Biochemist: A lone tryptophan marks this site on the chaperone NapD from Sinobacterium, and our binder is a nanobody, numbered sequentially rather than by an antibody scheme.

The target: MNTFEHIPAEQQEWHIASLVVQGLPKDLDRLQATLNNLANASVAACDGEKGKIIVIVEADNAKALANTTDQIRITEHVLDAHLVYHQIADKNTLDDVIDDTEISLPTDLLE

The starting nanobody: QVQLVESGGGLVQPGRSLRLSCAASGYIHGIGRRAWYRQAPGKQRELVASINIVGITYYADSVKGRFTISRDNGKNTVYLQMNSLKPEDTAVYYCNVPIYGYWGQGTQVTVSS

This is the structural model for those sequences.
Amino acid sequence: MNTFEHIPAEQQEWHIASLVVQGLPKDLDRLQATLNNLANASVAACDGEKGKIIVIVEADNAKALANTTDQIRITEHVLDAHLVYHQIADKNTLDDVIDDTEISLPTDLLE
Amino acid sequence: QVQLVESGGGLVQPGRSLRLSCAASGYIHGIGRRAWYRQAPGKQRELVASINIVGITYYADSVKGRFTISRDNGKNTVYLQMNSLKPEDTAVYYCNVPIYGYWGQGTQVTVSS
Repeated sequence: MNTFEHIPAEQQEWHIASLVVQGLPKDLDRLQATLNNLANASVAACDGEKGKIIVIVEADNAKALANTTDQIRITEHVLDAHLVYHQIADKNTLDDVIDDTEISLPTDLLE
Repeated sequence: QVQLVESGGGLVQPGRSLRLSCAASGYIHGIGRRAWYRQAPGKQRELVASINIVGITYYADSVKGRFTISRDNGKNTVYLQMNSLKPEDTAVYYCNVPIYGYWGQGTQVTVSS
């Protein structure tokens, strides 16, 4: 039996999102460590003077993405978190998307 | 269920290098963020390095500048290049897919004179 033929479309999606996370400048080292220890989050950049951190979140579906965003918002020392970019890709073609598409973090996300 | 297979561990002298590999079965399950953890005797398991699907990396302060994580999506494999090894790096190294909580069996790295 080929289980891939029975997977709903939502289970073949991969969600990639960028969040701007706000904290106090003095907390940023601690926040980066905490955020990088979350299962599906990666710190891409930070602005120590403004207390901002760009976090990339990956998820199987929109609900899991929302749950992670909520988890980040209630994390100690997080003042606020906003989703600023959201891409949905097909798990089966992700290598093609990454190779042919620039998923970049322009520095203006820190402004 | 995903199977993660680590390789490349061993016994080396301080200052030498090792390259760990972690191959994942099930292409879909290996696509997300990948991580290396380590656990020394009597200590808690700690995150060493991670890499996400778009290549963003994280390193613990204790290994920054010495270790490099990389990813070959075509082979569904993640590598940890460990340079300038120190006795403090002695541990069992585990690869992990954090979003699913999948762990490999671990590979021993021992750095000793």

Structural biologist: That tryptophan is target W14, on a strand near I16 and E58. Every structure and binding change we discuss is a computed prediction, not an observation.

Biochemist: Would the nanobody lose grip with N to F at position 52 and I to M at position 53?

Structural biologist: Yes, its predicted grip loosens greatly. In CDR2, N52 originally rests against target S42, and I53 against target I16, E58 and I98. The mutant has no reliable placement, so crowding by the longer side chains is only a guess.

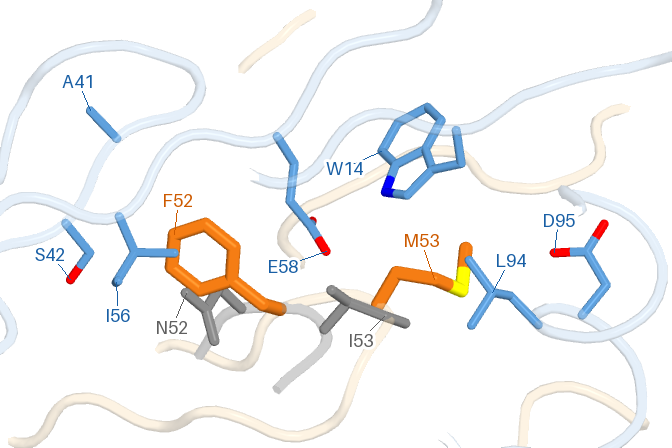
N to F at position 52 and I to M at position 53 near target S42 and E58, with old side chains gray, new ones orange and target residues blue. The close-ups each come from a single predicted structure, whose polar contacts are dashed; a bond that most other predictions lack is treated as absent in the text.

Biochemist: Is binding better or worse with I to N at position 56 and Y to F at position 100?

Structural biologist: Far worse, by prediction. Binder I56 lies against target A44 and I56, while Y100 in CDR3 hydrogen-bonds to target D60. The mutant's position is uncertain, but it gives up both a hydrophobic side chain and a hydroxyl.

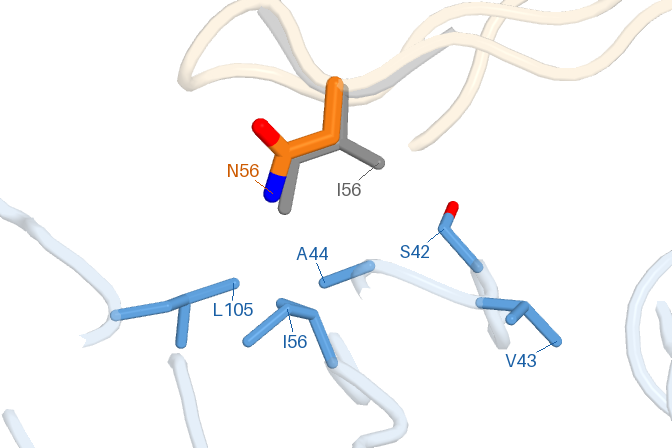
I to N at position 56, overlaid on the earlier pose beside target A44 and I56.

Biochemist: How is recognition affected by I to M at position 31, N to I at position 52 and Y to N at position 100?

Structural biologist: Predicted recognition suffers badly. I31 in CDR1 normally meets target W14, K91 and L94. All three loops change together and no dependable complex emerges, so the blame cannot be assigned.

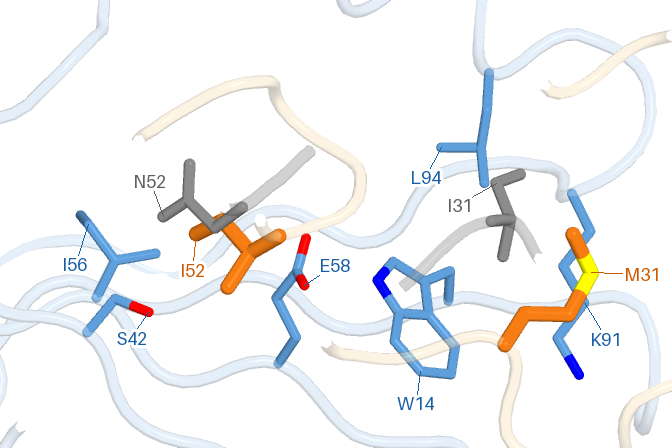
N to I at position 52 and I to M at position 31, with target W14, S42 and L94.

Biochemist: Are N to I at position 52, V to L at position 54 and Y to S at position 58 harmful or helpful?

Structural biologist: Very harmful, in the model. These CDR2 residues originally touch target S42, I103 and N36, respectively. Serine may be too short to replace tyrosine's contact, though the mutant's arrangement is unresolved.

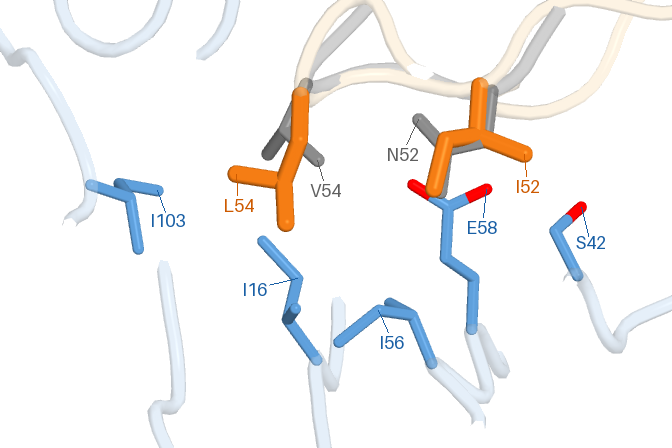
N to I at position 52 and V to L at position 54, near target S42 and I103.

Biochemist: Would G to N at position 30, V to I at position 54 and I to V at position 99 loosen the grip?

Structural biologist: No, the predicted grip tightens, and this mutant becomes the current lead. N30 brushes target D95, where glycine had no steady partner, and I54 keeps the contact with target I103. V99 stays against target W14, adds D60 and forms a backbone hydrogen bond to N40. Meanwhile Y100 switches its hydrogen bond from target D60 to K91, and binder I56 loses target I56. The smaller valine may let CDR3 settle closer, but the replacements share the credit.

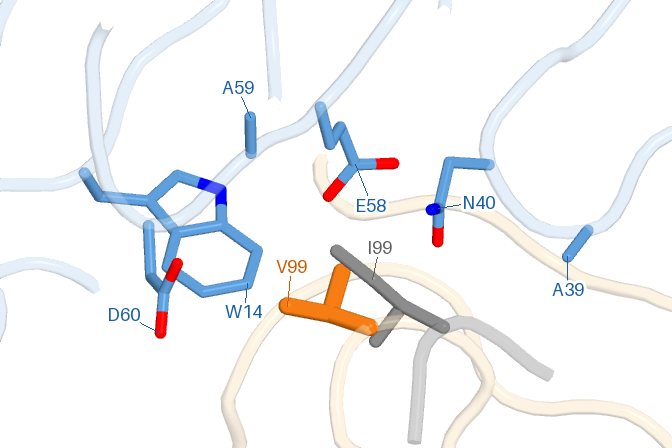
I to V at position 99, among target W14, N40 and D60.

Biochemist: Do R to P at position 33 and N to F at position 52 bind better or worse than the current lead?

Structural biologist: Far worse is the prediction. R33 in CDR1 hydrogen-bonds to the target backbone at N36, L38 and A39, and through its own backbone to target E58. Proline lacks both arginine's donors and a backbone NH, a plausible cost, though no trustworthy pose confirms it.

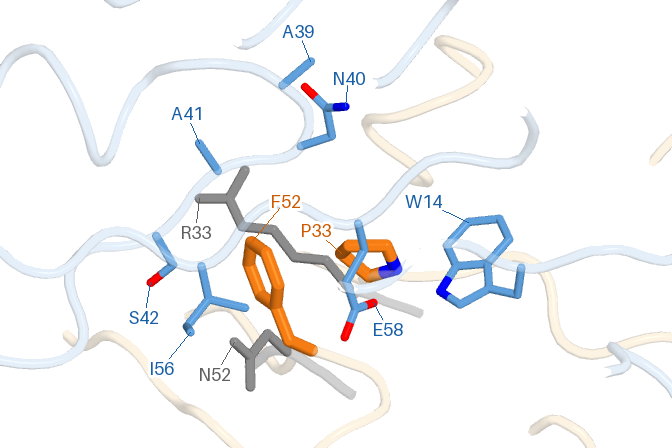
R to P at position 33 and N to F at position 52, near target A39, S42 and E58.

Biochemist: What do N to D at position 52 and V to I at position 99 do to recognition?

Structural biologist: Computed recognition drops sharply. D52 gains a hydrogen bond to target S42 but puts a negative charge near target E58, and R33 loses its bond to that glutamate. I99 also forfeits the backbone bond to target N40. Since isoleucine was tolerated there at the start, I suspect charge repulsion contributes.

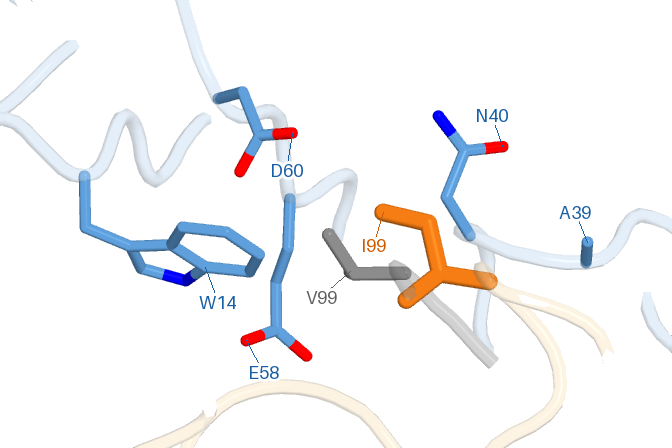
V to I at position 99, beside target W14 and N40.

Biochemist: Is it harmful or helpful to combine G to V at position 32, Y to F at position 58 and Y to K at position 100?

Structural biologist: It is predicted to be very harmful, with no convincing docking. G32 grazes target W14 and E58, and Y58 meets target N36. Lysine at 100 would lose the ring against target W14 and might repel target K91.

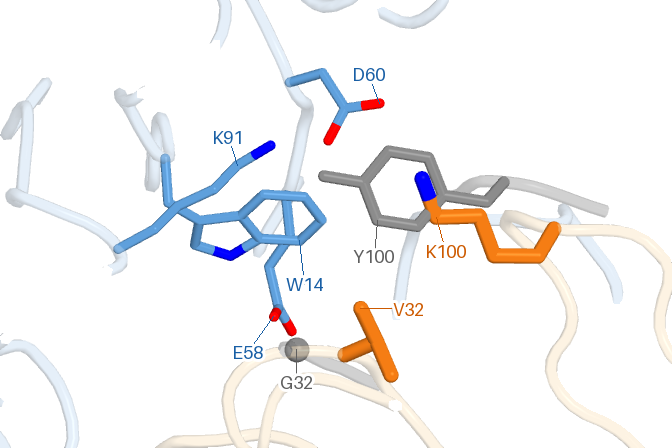
Y to K at position 100 and G to V at position 32, with target W14, E58 and K91.

Biochemist: Would the grip weaken with N to L at position 52 and Y to R at position 100?

Structural biologist: Yes, greatly, in the prediction. L52 reaches beyond target S42 to I56 and E58, but R100 keeps none of tyrosine's steady contacts. The binder shifts, and R33 trades its bonds to target A39 and E58 for N40 and A41. Extra contact at one position need not improve the whole fit.

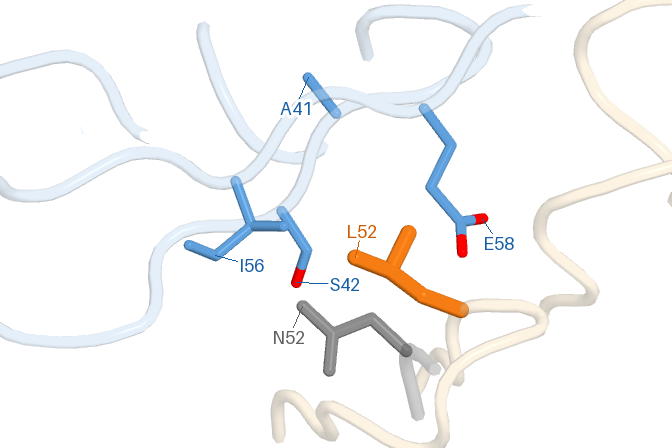
N to L at position 52, beside target S42, I56 and E58.

Biochemist: Better or worse with H to S at position 29 and I to H at position 54?

Structural biologist: Modelled binding is far worse. H29 only skims target N92, whereas I54 sits against target I103. A polar ring may suit that hydrophobic neighbour poorly, but the mutant cannot be placed with confidence.

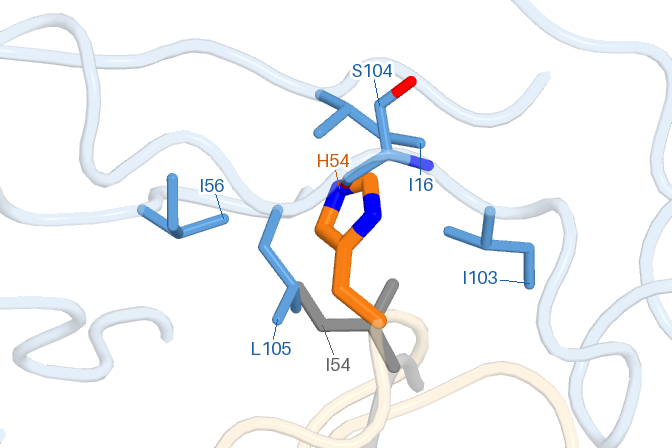
I to H at position 54, near target I16 and I103.

Biochemist: How does recognition respond to G to P at position 32, P to G at position 98 and Y to S at position 100?

Structural biologist: Predicted recognition suffers. P32 gains firmer contact with target W14 and L94, but G98 hardly reaches target A39, and S100 keeps only a faint touch on target D60. V99 also loses its bond to target N40. The CDR3 losses seem to outweigh the CDR1 gain.

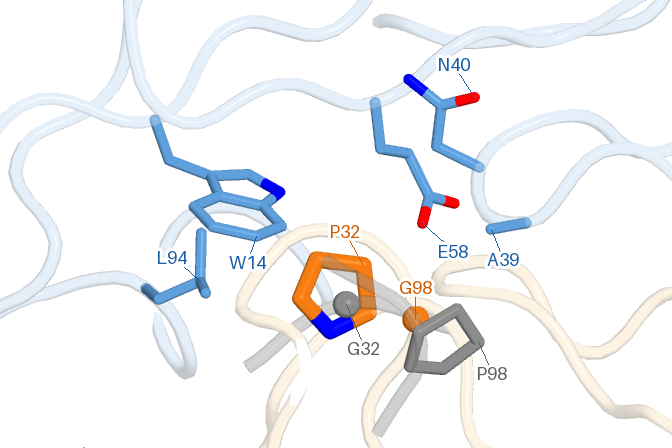
G to P at position 32 and P to G at position 98, with target W14, A39 and L94.

Biochemist: Do I to T at position 54, I to F at position 56 and Y to N at position 58 harm or help?

Structural biologist: They do considerable predicted harm. The old side chains cover target I103, A44 and N36. Two become smaller and polar while the middle one grows, perhaps spoiling the fit, but there is no dependable pose to check.

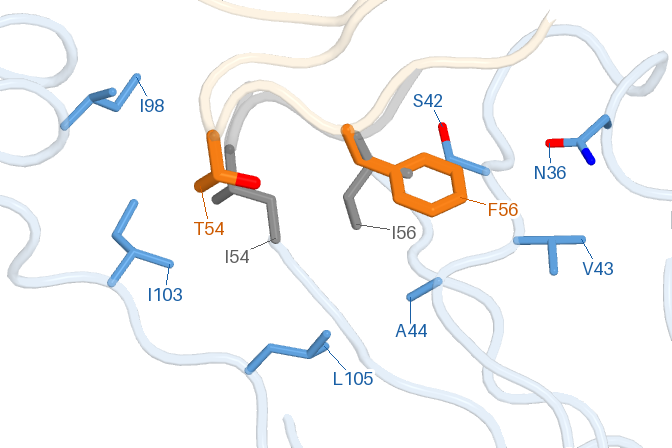
I to F at position 56 and I to T at position 54, overlaid on the earlier pose near target A44 and I103.

Biochemist: Would N to F at position 30 and N to K at position 52 cost it grip?

Structural biologist: Yes, the computed grip is much looser. The asparagines sit by target D95 and S42. Lysine might seem a good partner for nearby target E58, yet this mutant finds no clear binding mode, and the contacts cannot say why.

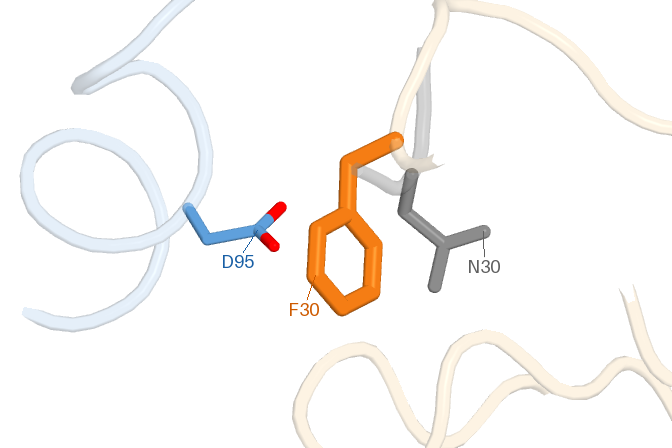
N to F at position 30, overlaid on the earlier pose beside target D95.

Biochemist: Would I to L at position 31 and I to V at position 53 bind better or worse?

Structural biologist: Better, by prediction, and both carry forward into the current lead. Locally, contact shrinks: L31 only brushes target I7 and W14, while V53 lets go of target W14 but keeps I16, E58, L94 and I98. The gains lie along the target's N-terminus, where binder Q1 meets T3, binder V2 pairs backbones with F4, and binder Y27 meets I7. A small repositioning may allow this, though neither replacement is isolated.

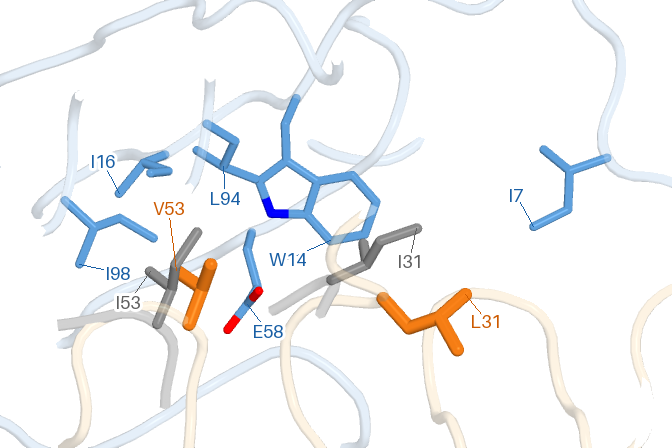
I to V at position 53 and I to L at position 31, among target I7, W14, I16 and I98.

Biochemist: What happens to recognition with P to N at position 98 and V to A at position 99?

Structural biologist: Modelled recognition suffers greatly. N98 still meets target A39, and A99 keeps target W14 and the N40 bond, but loses D60. Binder Q1 and V2 release the target's N-terminus, and H29 leaves target N92. Losing proline's rigidity and valine's bulk may unsettle the wider interface.

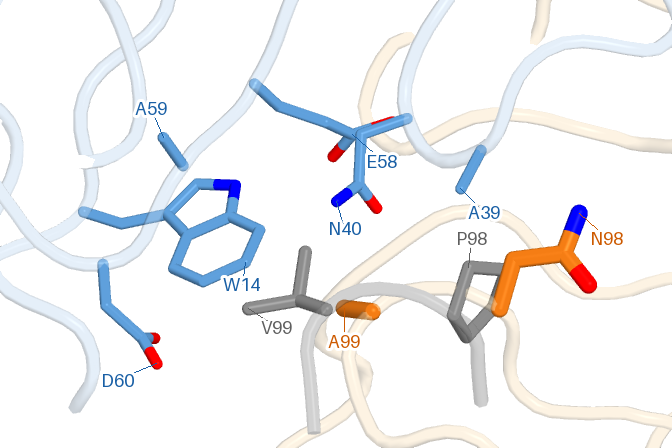
V to A at position 99 and P to N at position 98, near target W14, A39 and D60.

Biochemist: Harmful or helpful: R to L at position 33 and V to I at position 53?

Structural biologist: Harmful, the model says. L33 touches target N40 and retains the backbone bond to E58, but cannot make arginine's side-chain bonds. I53 loses target L94 and I98 despite being larger. The V2 and Y27 contacts with the target's N-terminus also go, and new ones by N30 and V99 apparently fail to compensate.

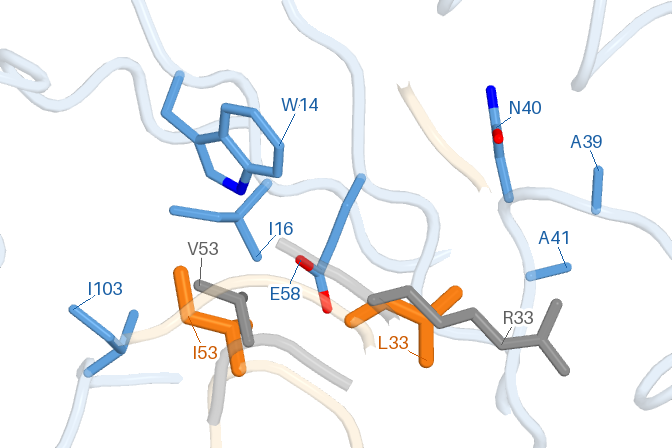
V to I at position 53 and R to L at position 33, with target I16, N40 and E58.

Biochemist: Would it lose grip with R to P at position 33 and Y to F at position 100?

Structural biologist: Yes, the expected grip is far looser, with no credible placement. Y100 now lies against target I7, W14 and D60 and bonds to K91. Phenylalanine keeps the ring without the hydroxyl, and proline removes R33's donors, so either could be responsible.

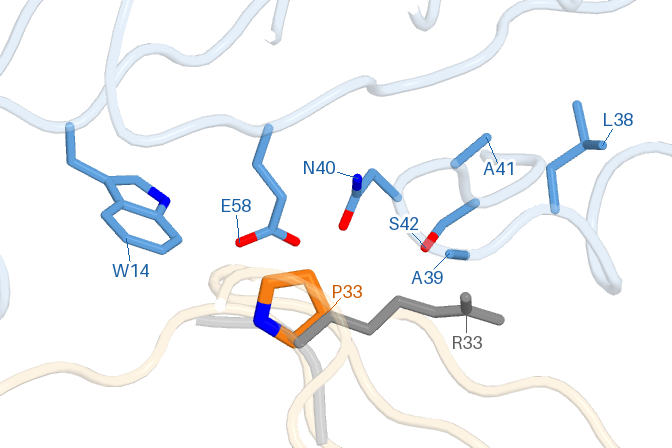
R to P at position 33, overlaid on the earlier pose near target L38, A39 and E58.

Biochemist: Is binding better or worse with Y to G at position 27, I to M at position 54 and P to V at position 98?

Structural biologist: Far worse, as computed. The old residues contact target I7, I103 and A39, respectively. Glycine removes the ring and valine frees the backbone, but with the pose undetermined, their costs remain speculative.

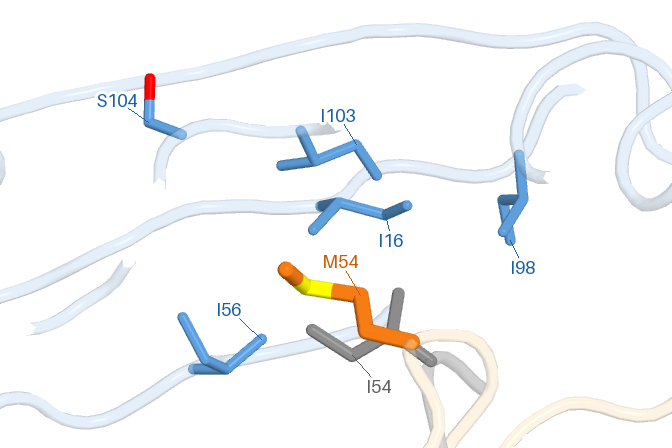
I to M at position 54, near target I98 and I103.

Biochemist: Which design comes out best overall?

Structural biologist: The current lead, carrying N30, L31, V53, I54 and V99. It is predicted to bind far better than the start, although its modelled interface is only moderately certain.

Its sequence: QVQLVESGGGLVQPGRSLRLSCAASGYIHNLGRRAWYRQAPGKQRELVASINVIGITYYADSVKGRFTISRDNGKNTVYLQMNSLKPEDTAVYYCNVPVYGYWGQGTQVTVSS

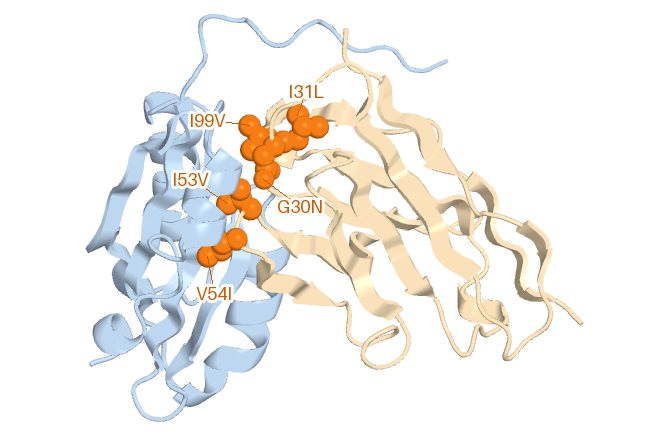
The whole final complex, with the target pale blue, the binder pale orange and side chains that differ from the start as orange spheres.

Biochemist: So what does this target want from a binder?

Structural biologist: The predictions favor arginine at 33, donating hydrogen bonds to the target backbone around N36 to A39, and a small, neutral, polar asparagine at 52 against target S42. They favor compact hydrophobic residues in CDR2: V53 by target I16, L94 and I98, I54 by I103, and I56 by A44, followed by Y58 over N36. In CDR3, they prefer P98 at target A39, V99 against W14, and Y100, offering a ring to W14 and a hydroxyl to K91. At the edges, N30 bonds to target D95, while Y27 and the framework engage the target's N-terminus.

They disfavor bulk or charge at 52, proline or leucine at 33, polar residues at 54, and giving up tyrosine at 100. Every mutant combines replacements, so these preferences are inferences, with none tested alone.